The target was a DUF6894 domain-containing protein from Alphaproteobacteria, and the sequence used may represent just one domain of it.

Target sequence: MPRYFFHVRDGQSLPDRTGKELPNISAAKQQAVHLAGGLLKADNGAFWSGEEWQMEVVDEAGLVLFTLDFLATESPAVRAGRSAGQG

The binder was a nanobody, numbered here sequentially along its chain rather than by an antibody scheme.

Starting nanobody: QVQLVESGGGLVQAGDSLRLSCAASGRTSDIYVMAWFRQAPGKEREFVAAIWVLVEKPYYADSVRGRFTISKDNAKNTVNLRMNSLKSEDTAIYYCAADTEGEIYAVTKEKYYDYWGQGTQVTVSS

Structure prediction before any mutation:
């Protein structure tokens, strides 16, 4: 089974040194969404201190297969009232 | 199926350090989060620390932040809890727990962990 690595950047680098064996890239995409959802839900608001959250999924050769990007954009009115989104 | 075995508990003096280990076996590839909980006599079990095992992202209870470190040993399917600057308030049975569902909304809630170890006693004398 191919092995996929799920590297995360959430204001800091969180490399996946273990990887997960999955049958194909479709399974890797499903796993990526599942893991990203868990991490974002459990993050206790740290996502809002940064302007974006990224997962980069690579194969055993280090080739980037796809990325997931989560970006929060506050309205100008909210940003004008305070310094939000510092990461 | 996953089995978890804690080790490293014991009797220490306040200010000392101690390292707990949780060895996972079975279908360890199904594990998303590993955590430590503790239960002091007469108290409810409380969250101590958790780690997302794939990306090694740690979480800590406020009462232990800066003193305890959770880490993964990639070679042994083992999660360690290094406990520094121990206090008498840290006396408890420490339990290892694992989430294999990946549907965890809060790492601090016991209800999200479907496998548990038997516990290891840590006693901190003043």
């Amino acid at each position: 089974m191919p092995r996929y690595f799920f590297h995360v950047r959430d204001g800091q680098s969180l490399p996946d040194r273990t990887g997960k064996e999955l049958p194909n890239i479709s399974a890797a995409k499903q796993q990526a969404v599942h893991l990203a959802g868990g991490l974002l839900k459990a993050d206790n608001g740290a996502f809002w201190s940064g302007e974006e959250w990224q997962m980069e999924v690579v194969d055993e050769a280090g080739l980037v297969l796809f990325t997931l990007d989560f970006l929060a954009t506050e309205s100008p009115a909210v940003r004008a009232g305070r310094s939000a989104g510092q990461g | 199926q996953v089995q978890l075995v804690e080790s490293g508990g014991g009797l220490v003096q306040a200010g000392d350090s101690l390292r707990l280990s949780c060895a996972a076996s079975g279908r360890t590839s199904d594990i998303y989060v590993m955590a430590w909980f503790r239960q002091a006599p007469g108290k409810e079990r409380e969250f101590v620390a958790a780690i997302w095992v794939l990306v090694e992202k740690p979480y800590y209870a406020d009462s232990v932040r800066g003193r305890f470190t959770i880490s993964k040993d990639n070679a042994k399917n083992t999660v360690n809890l290094r406990m520094n600057s121990l206090k008498s308030e840290d006396t408890a049975i420490y339990y290892c727990a694992a989430d294999t569902e990946g549907e965890i909304y809060a790492v601090t809630k016991e209800k999200y962990y479907d496998y548990w170890g038997q516990g290891t006693q840590v006693t901190v004398s003043s």

The site on the target combined a helical stretch from Q31 to D43, the strand residues F6 and V8, and loop residues from D10 to K20. It offered hydrophobic side chains, including L35 and L39, alongside charged ones such as D10, R17, K41 and D43. All structures and binding effects described here were predicted by computation, and none was measured.

In the starting model, CDR2 supplied much of the nonpolar contact through W52, L54 and V55, while its K57 formed salt bridges with target D10 and D43. Binder Y32, in CDR1, hydrogen-bonded to target Q31, and CDR3 reached target H34 and K41. Each variant was built on the best design so far, called the reference, and compared with it.

## Variant 1: I104L

The swap I104L, in CDR3, was predicted to be beneficial. The isoleucine had only grazed target G38 and K41, and the leucine did the same, so the contacts did not explain the gain. Isoleucine branches at the beta carbon, next to the backbone, whereas leucine branches farther out, which may have suited the shape of the loop better. This variant became the reference.

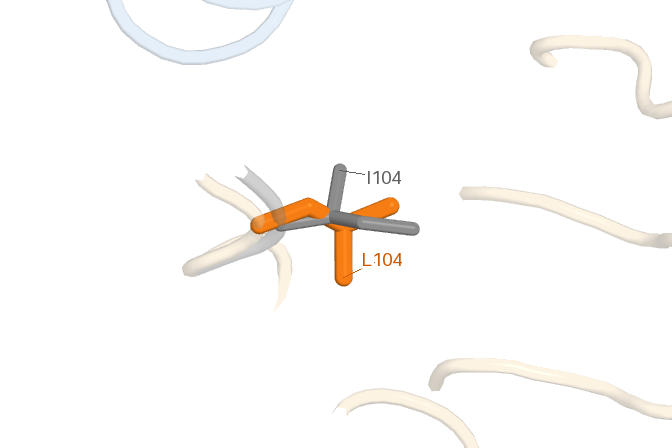
Close-up of I104L, with the old side chain in gray and the new one in orange; target residues, blue in these close-ups, are too distant to be drawn here. Dashes in these pictures mark polar contacts in a single prediction; some don't hold up in repeat predictions, and the text doesn't count them.

## Variant 2: V55P, E56S and Y105L

With V55P and E56S in CDR2 and Y105L in CDR3, computed binding went down sharply. In the reference, binder V55 had rested against target L39, E56 had brushed target R17, and Y105 had lain against target K41. The variant could not be placed reliably on the target, so its contacts were unknown. Proline restricts the backbone and might have distorted CDR2, but no single swap could be blamed. None was kept.

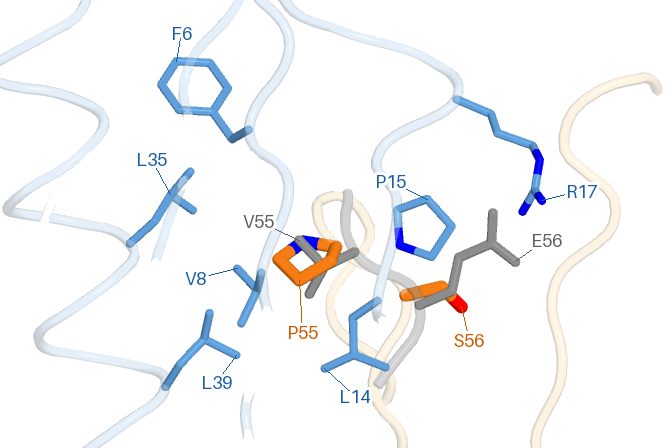
Close-up of V55P and E56S with target F6, V8, L14, P15, R17, L35 and L39.

## Variant 3: Y105E

On its own, Y105E was predicted to be neutral. The glutamate in CDR3 leaned against target K41 as the tyrosine had, and binder W52 picked up a contact with target A42. Although the new charge complemented the lysine, no salt bridge appeared. The aromatic ring seemed dispensable for this contact, and the reference stayed unchanged.

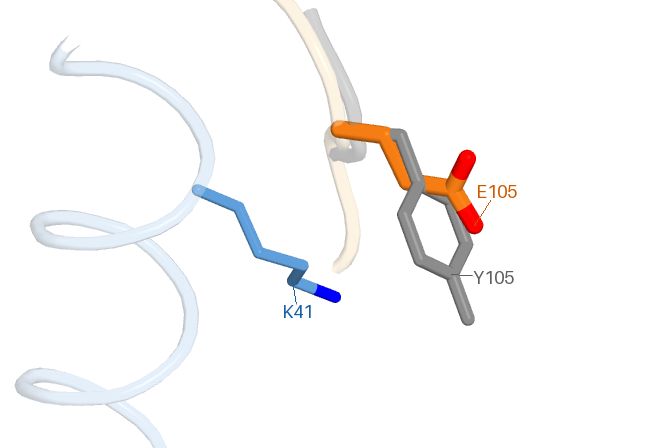
Close-up of Y105E with target K41.

## Variant 4: E103D

Shortening an acidic side chain in CDR3 with E103D was expected to help. The glutamate had lain against target H34, whereas the aspartate formed a salt bridge with target K41. Elsewhere, binder W52 gained contact with target A42, and binder G102 lost its backbone hydrogen bond to target H34.

Both side chains carry the same charge, so the gain probably came from geometry: with one methylene fewer, the carboxylate appeared better placed to meet the lysine. E103D joined I104L in the reference.

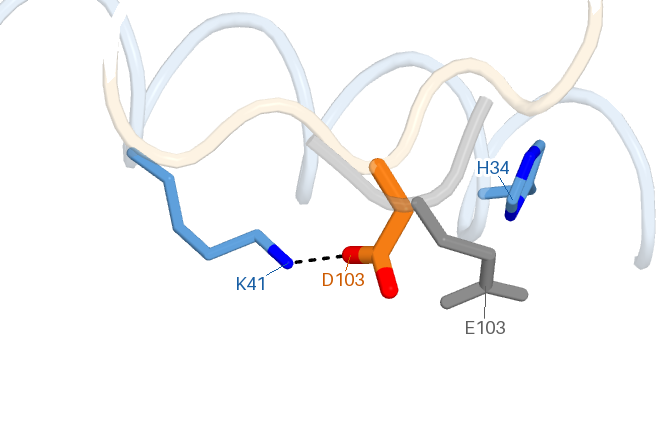
Close-up of E103D with target H34 and K41.

## Variant 5: V55A

The CDR2 swap V55A was predicted to be severely damaging. Valine had nestled against the hydrophobic target residues V8 and L39, and with alanine the model no longer settled on a dependable binding position. Removing two methyl groups could have loosened the packing in this particular design, but there were no trustworthy contacts to confirm that. The reference kept its valine.

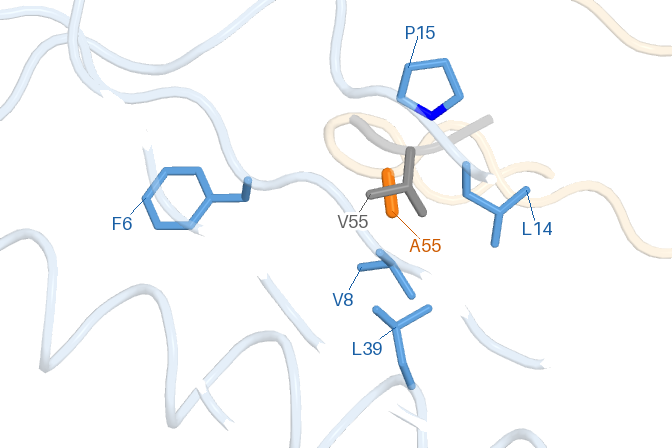
Close-up of V55A with target F6, V8, L14, P15 and L39.

## Variant 6: L104M

Computed binding held steady with L104M. Like leucine, methionine only skimmed target G38, K41 and A42 from its place in CDR3, while binder Y32 lost its packing against target Q31. Methionine is also hydrophobic and unbranched at the beta carbon, which may be why it could stand in. With nothing gained, leucine stayed.

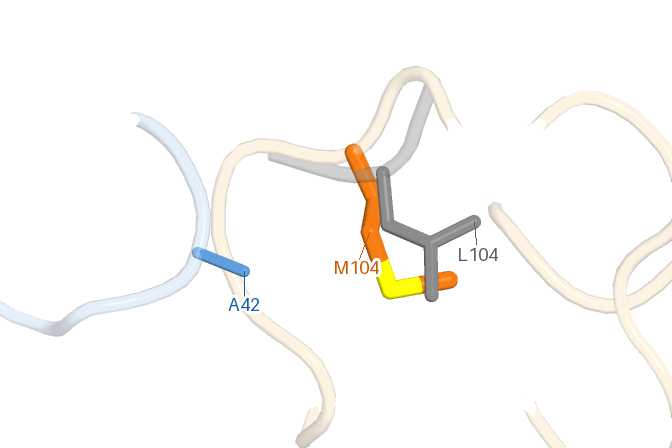
Close-up of L104M with target A42.

## Variant 7: S29N

In CDR1, S29N was predicted to be tolerated. Serine had hydrogen-bonded to target K20 through its backbone, and asparagine preserved that bond. A main-chain contact can often survive a change of side chain, which probably accounted for the lack of effect. The swap was not carried forward.

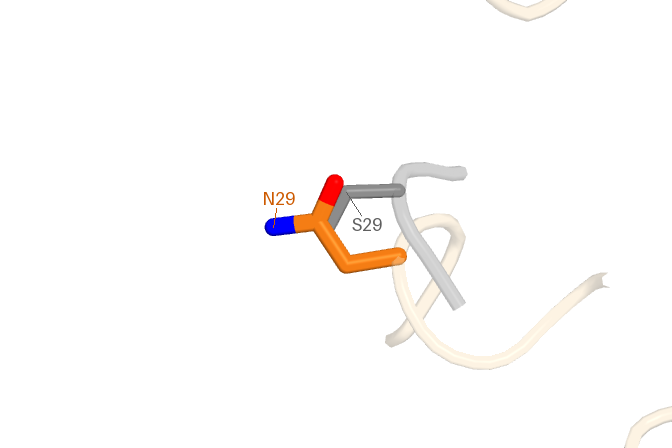
Close-up of S29N, with no target residue near enough to be drawn.

## Variant 8: V55A, Y105E and A106D

Combining V55A in CDR2 with Y105E and A106D in CDR3 was expected to hurt. This time alanine 55 maintained the packing against target V8 and L39, but E105 only brushed target K41 and A42. Position 106 had no consistent contact with the target as either alanine or aspartate.

The effects spread across the interface. Binder L54 moved from target F6 to L35, framework N74 came to rest against target R17, and binder Y32 lost its packing on target Q31. More negative charge in an already acidic CDR3 may have been unfavorable, but the swaps could not be judged separately. The reference was unchanged.

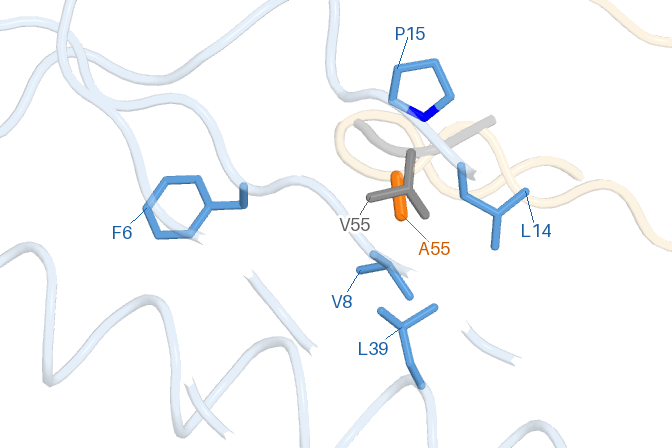
Close-up of V55A with target F6, V8, L14, P15 and L39.

## Variant 9: L54H

Computed binding went down with L54H, in CDR2. Leucine had fitted against target F6, D16 and G19. Histidine made only glancing contacts, spread over target P15, D16, R17, G19, K20 and L35. A flat, more polar ring seemed a poor substitute for an aliphatic side chain that could sit snugly between the phenylalanine and the target loop. Leucine was retained.

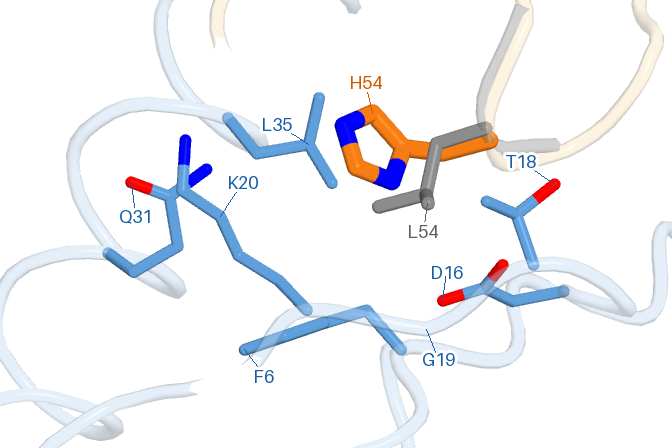
Close-up of L54H with target F6, D16, T18, G19, K20, Q31 and L35.

## Variant 10: L104I

Restoring the original CDR3 residue with L104I was predicted to be deleterious. Both side chains made the same faint contacts with target G38, K41 and A42. Binder Y32 lost its packing against target Q31, but that had also happened with the neutral methionine swap, so it was not a sufficient explanation. The results at this position were more consistent with a cost of beta branching within the loop. The reference kept L104.

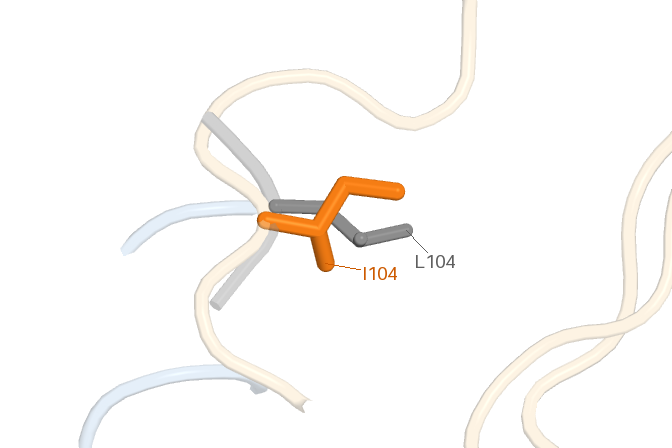
Close-up of L104I, with no target residue near enough to be drawn.

## Variant 11: V107Y

With V107Y in CDR3, computed binding fell steeply. Valine had hardly reached target A42, while the larger tyrosine pressed against it. Over in CDR2, however, binder E56 lost its salt bridge with target R17. The bulky ring may have shifted the nanobody on the target, buying a local contact at the expense of a distant one. The swap was discarded.

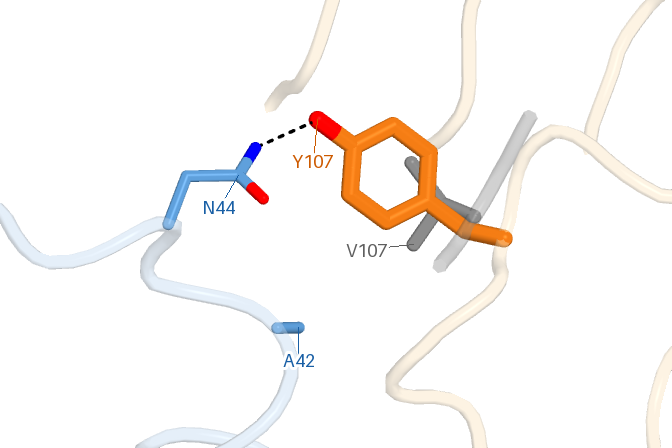
Close-up of V107Y with target A42 and N44.

## Variant 12: V55A, P58I and Y105E

Together, V55A and P58I in CDR2 and Y105E in CDR3 were predicted to be advantageous. Alanine 55 stayed against target V8 but gave up L39, and E105 took over the tyrosine's contact with target K41. Neither proline nor isoleucine at position 58 engaged the target consistently. Binder L54 again traded target F6 for L35.

These contacts offered no clear reason for the gain. V55A alone had been strongly unfavorable in the predictions, and Y105E had been neutral in an earlier reference, so context evidently mattered. Replacing the rigid proline might have let CDR2 settle around the smaller alanine, although P58I was never tested alone. All three swaps entered the reference.

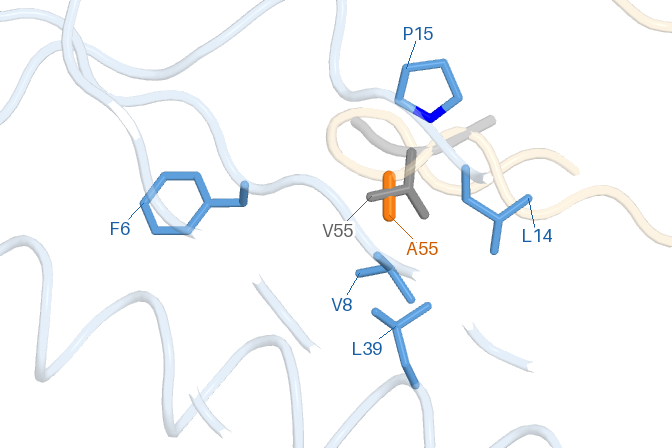
Close-up of V55A with target F6, V8, L14, P15 and L39.

## Variant 13: M34I

The CDR1 swap M34I made no appreciable difference to computed binding. Binder position 34 had no lasting target contact with either side chain, although framework N74 gained a hydrogen bond to the backbone of target R17. This position usually faces into the nanobody core, where one hydrophobic residue could plausibly replace another. Methionine stayed.

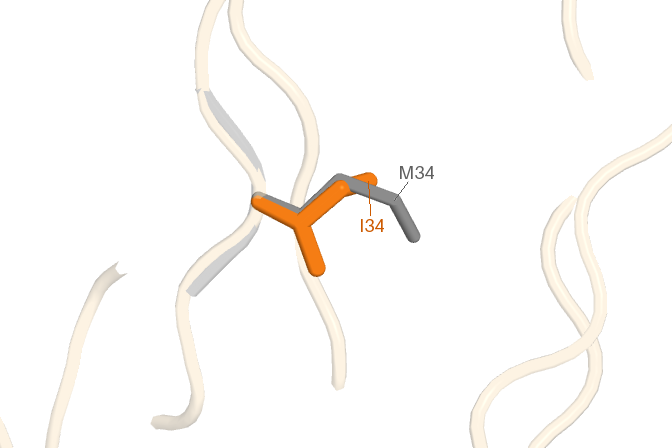
Close-up of binder M34I, with no target residue near enough to be drawn.

## Variant 14: T108S

T108S, in CDR3, was predicted to be neutral. Neither threonine nor serine made persistent contact with the target. The swap kept the hydroxyl and removed only a methyl group that the interface apparently did not use. It was not adopted.

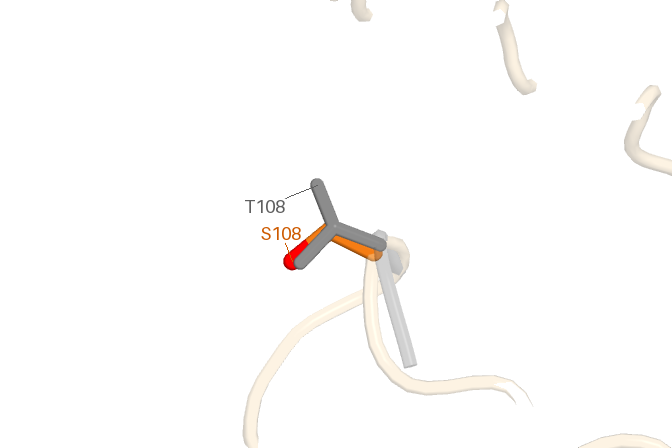
Close-up of T108S, with no target residue near enough to be drawn.

## Variant 15: S29A

S29A was expected neither to help nor to hurt. The backbone hydrogen bond from this CDR1 position to target K20 gave way to a slight touch, while framework N74 gained a hydrogen bond to target T18. The new bond may have offset the loss, or the original may have contributed little. The reference kept serine.

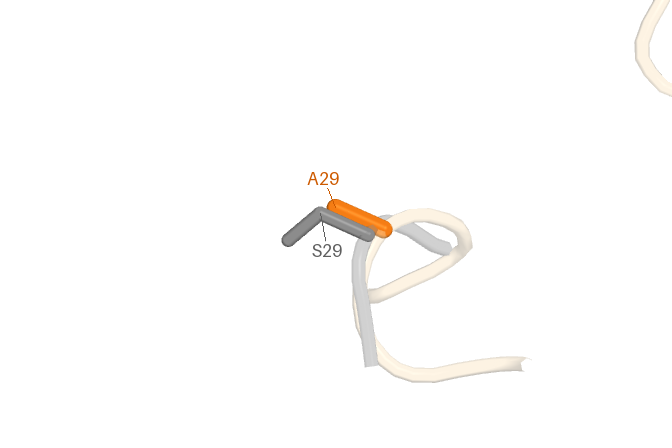
Close-up of S29A, with no target residue near enough to be drawn.

## Variant 16: L104I

When L104I was tried in the updated reference, computed binding again went down. The light contacts with target G38, K41 and A42 persisted, but neighboring binder E105 no longer lay against K41. This fitted the idea that isoleucine acted indirectly, through the arrangement of CDR3. Leucine remained.

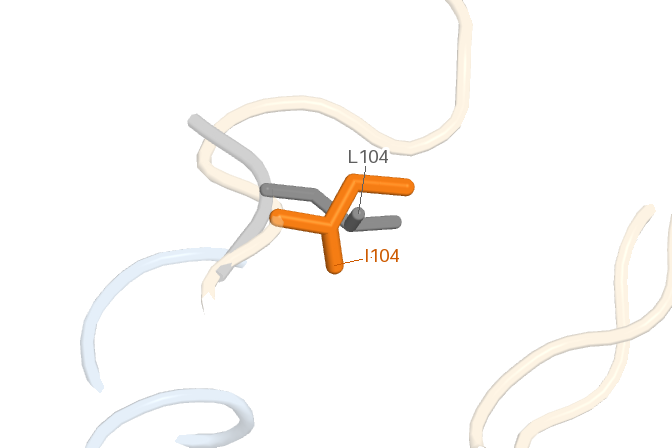
Close-up of L104I, with no target residue near enough to be drawn.

## The resulting design

The best design overall was variant 12, which carried V55A, P58I, E103D, I104L and Y105E. Its computed binding was far better than that of the starting nanobody, and its interface was modelled with confidence.

Final nanobody: QVQLVESGGGLVQAGDSLRLSCAASGRTSDIYVMAWFRQAPGKEREFVAAIWVLAEKIYYADSVRGRFTISKDNAKNTVNLRMNSLKSEDTAIYYCAADTEGDLEAVTKEKYYDYWGQGTQVTVSS

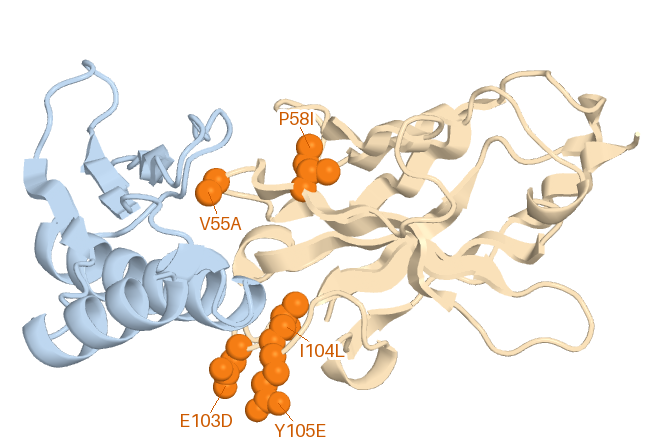
The whole final complex, with the target in pale blue, the binder in pale orange and the side chains that differ from the start as orange spheres.

## What the predictions favored

The predictions favored a hydrophobic CDR2 surface bordered by complementary charges. Binder W52 covered target L35, G38, L39 and A42, L54 met target D16, G19 and L35, and A55 met target V8. Around them, binder E56 paired with target R17, and K57 with target D10 and D43. Hydrogen bonds linked binder Y32 to target Q31, Y59 to D43, K72 to T18, and the E101 backbone to H34. Many of these positions were never varied, so their importance was inferred from the model alone.

In CDR3, the preferred residues were aspartate at 103, forming a salt bridge with target K41, and leucine or methionine at 104. Position 105 accepted tyrosine or glutamate, and the swaps tried at binder positions 29, 34 and 108 mattered little. The predictions argued against histidine at 54, isoleucine at 104 and a bulky tyrosine at 107. They also disfavored proline at 55 and aspartate at 106, though only as parts of combinations. Alanine at 55 was favored only in the company of I58 and E105, so those residues were best treated as a set.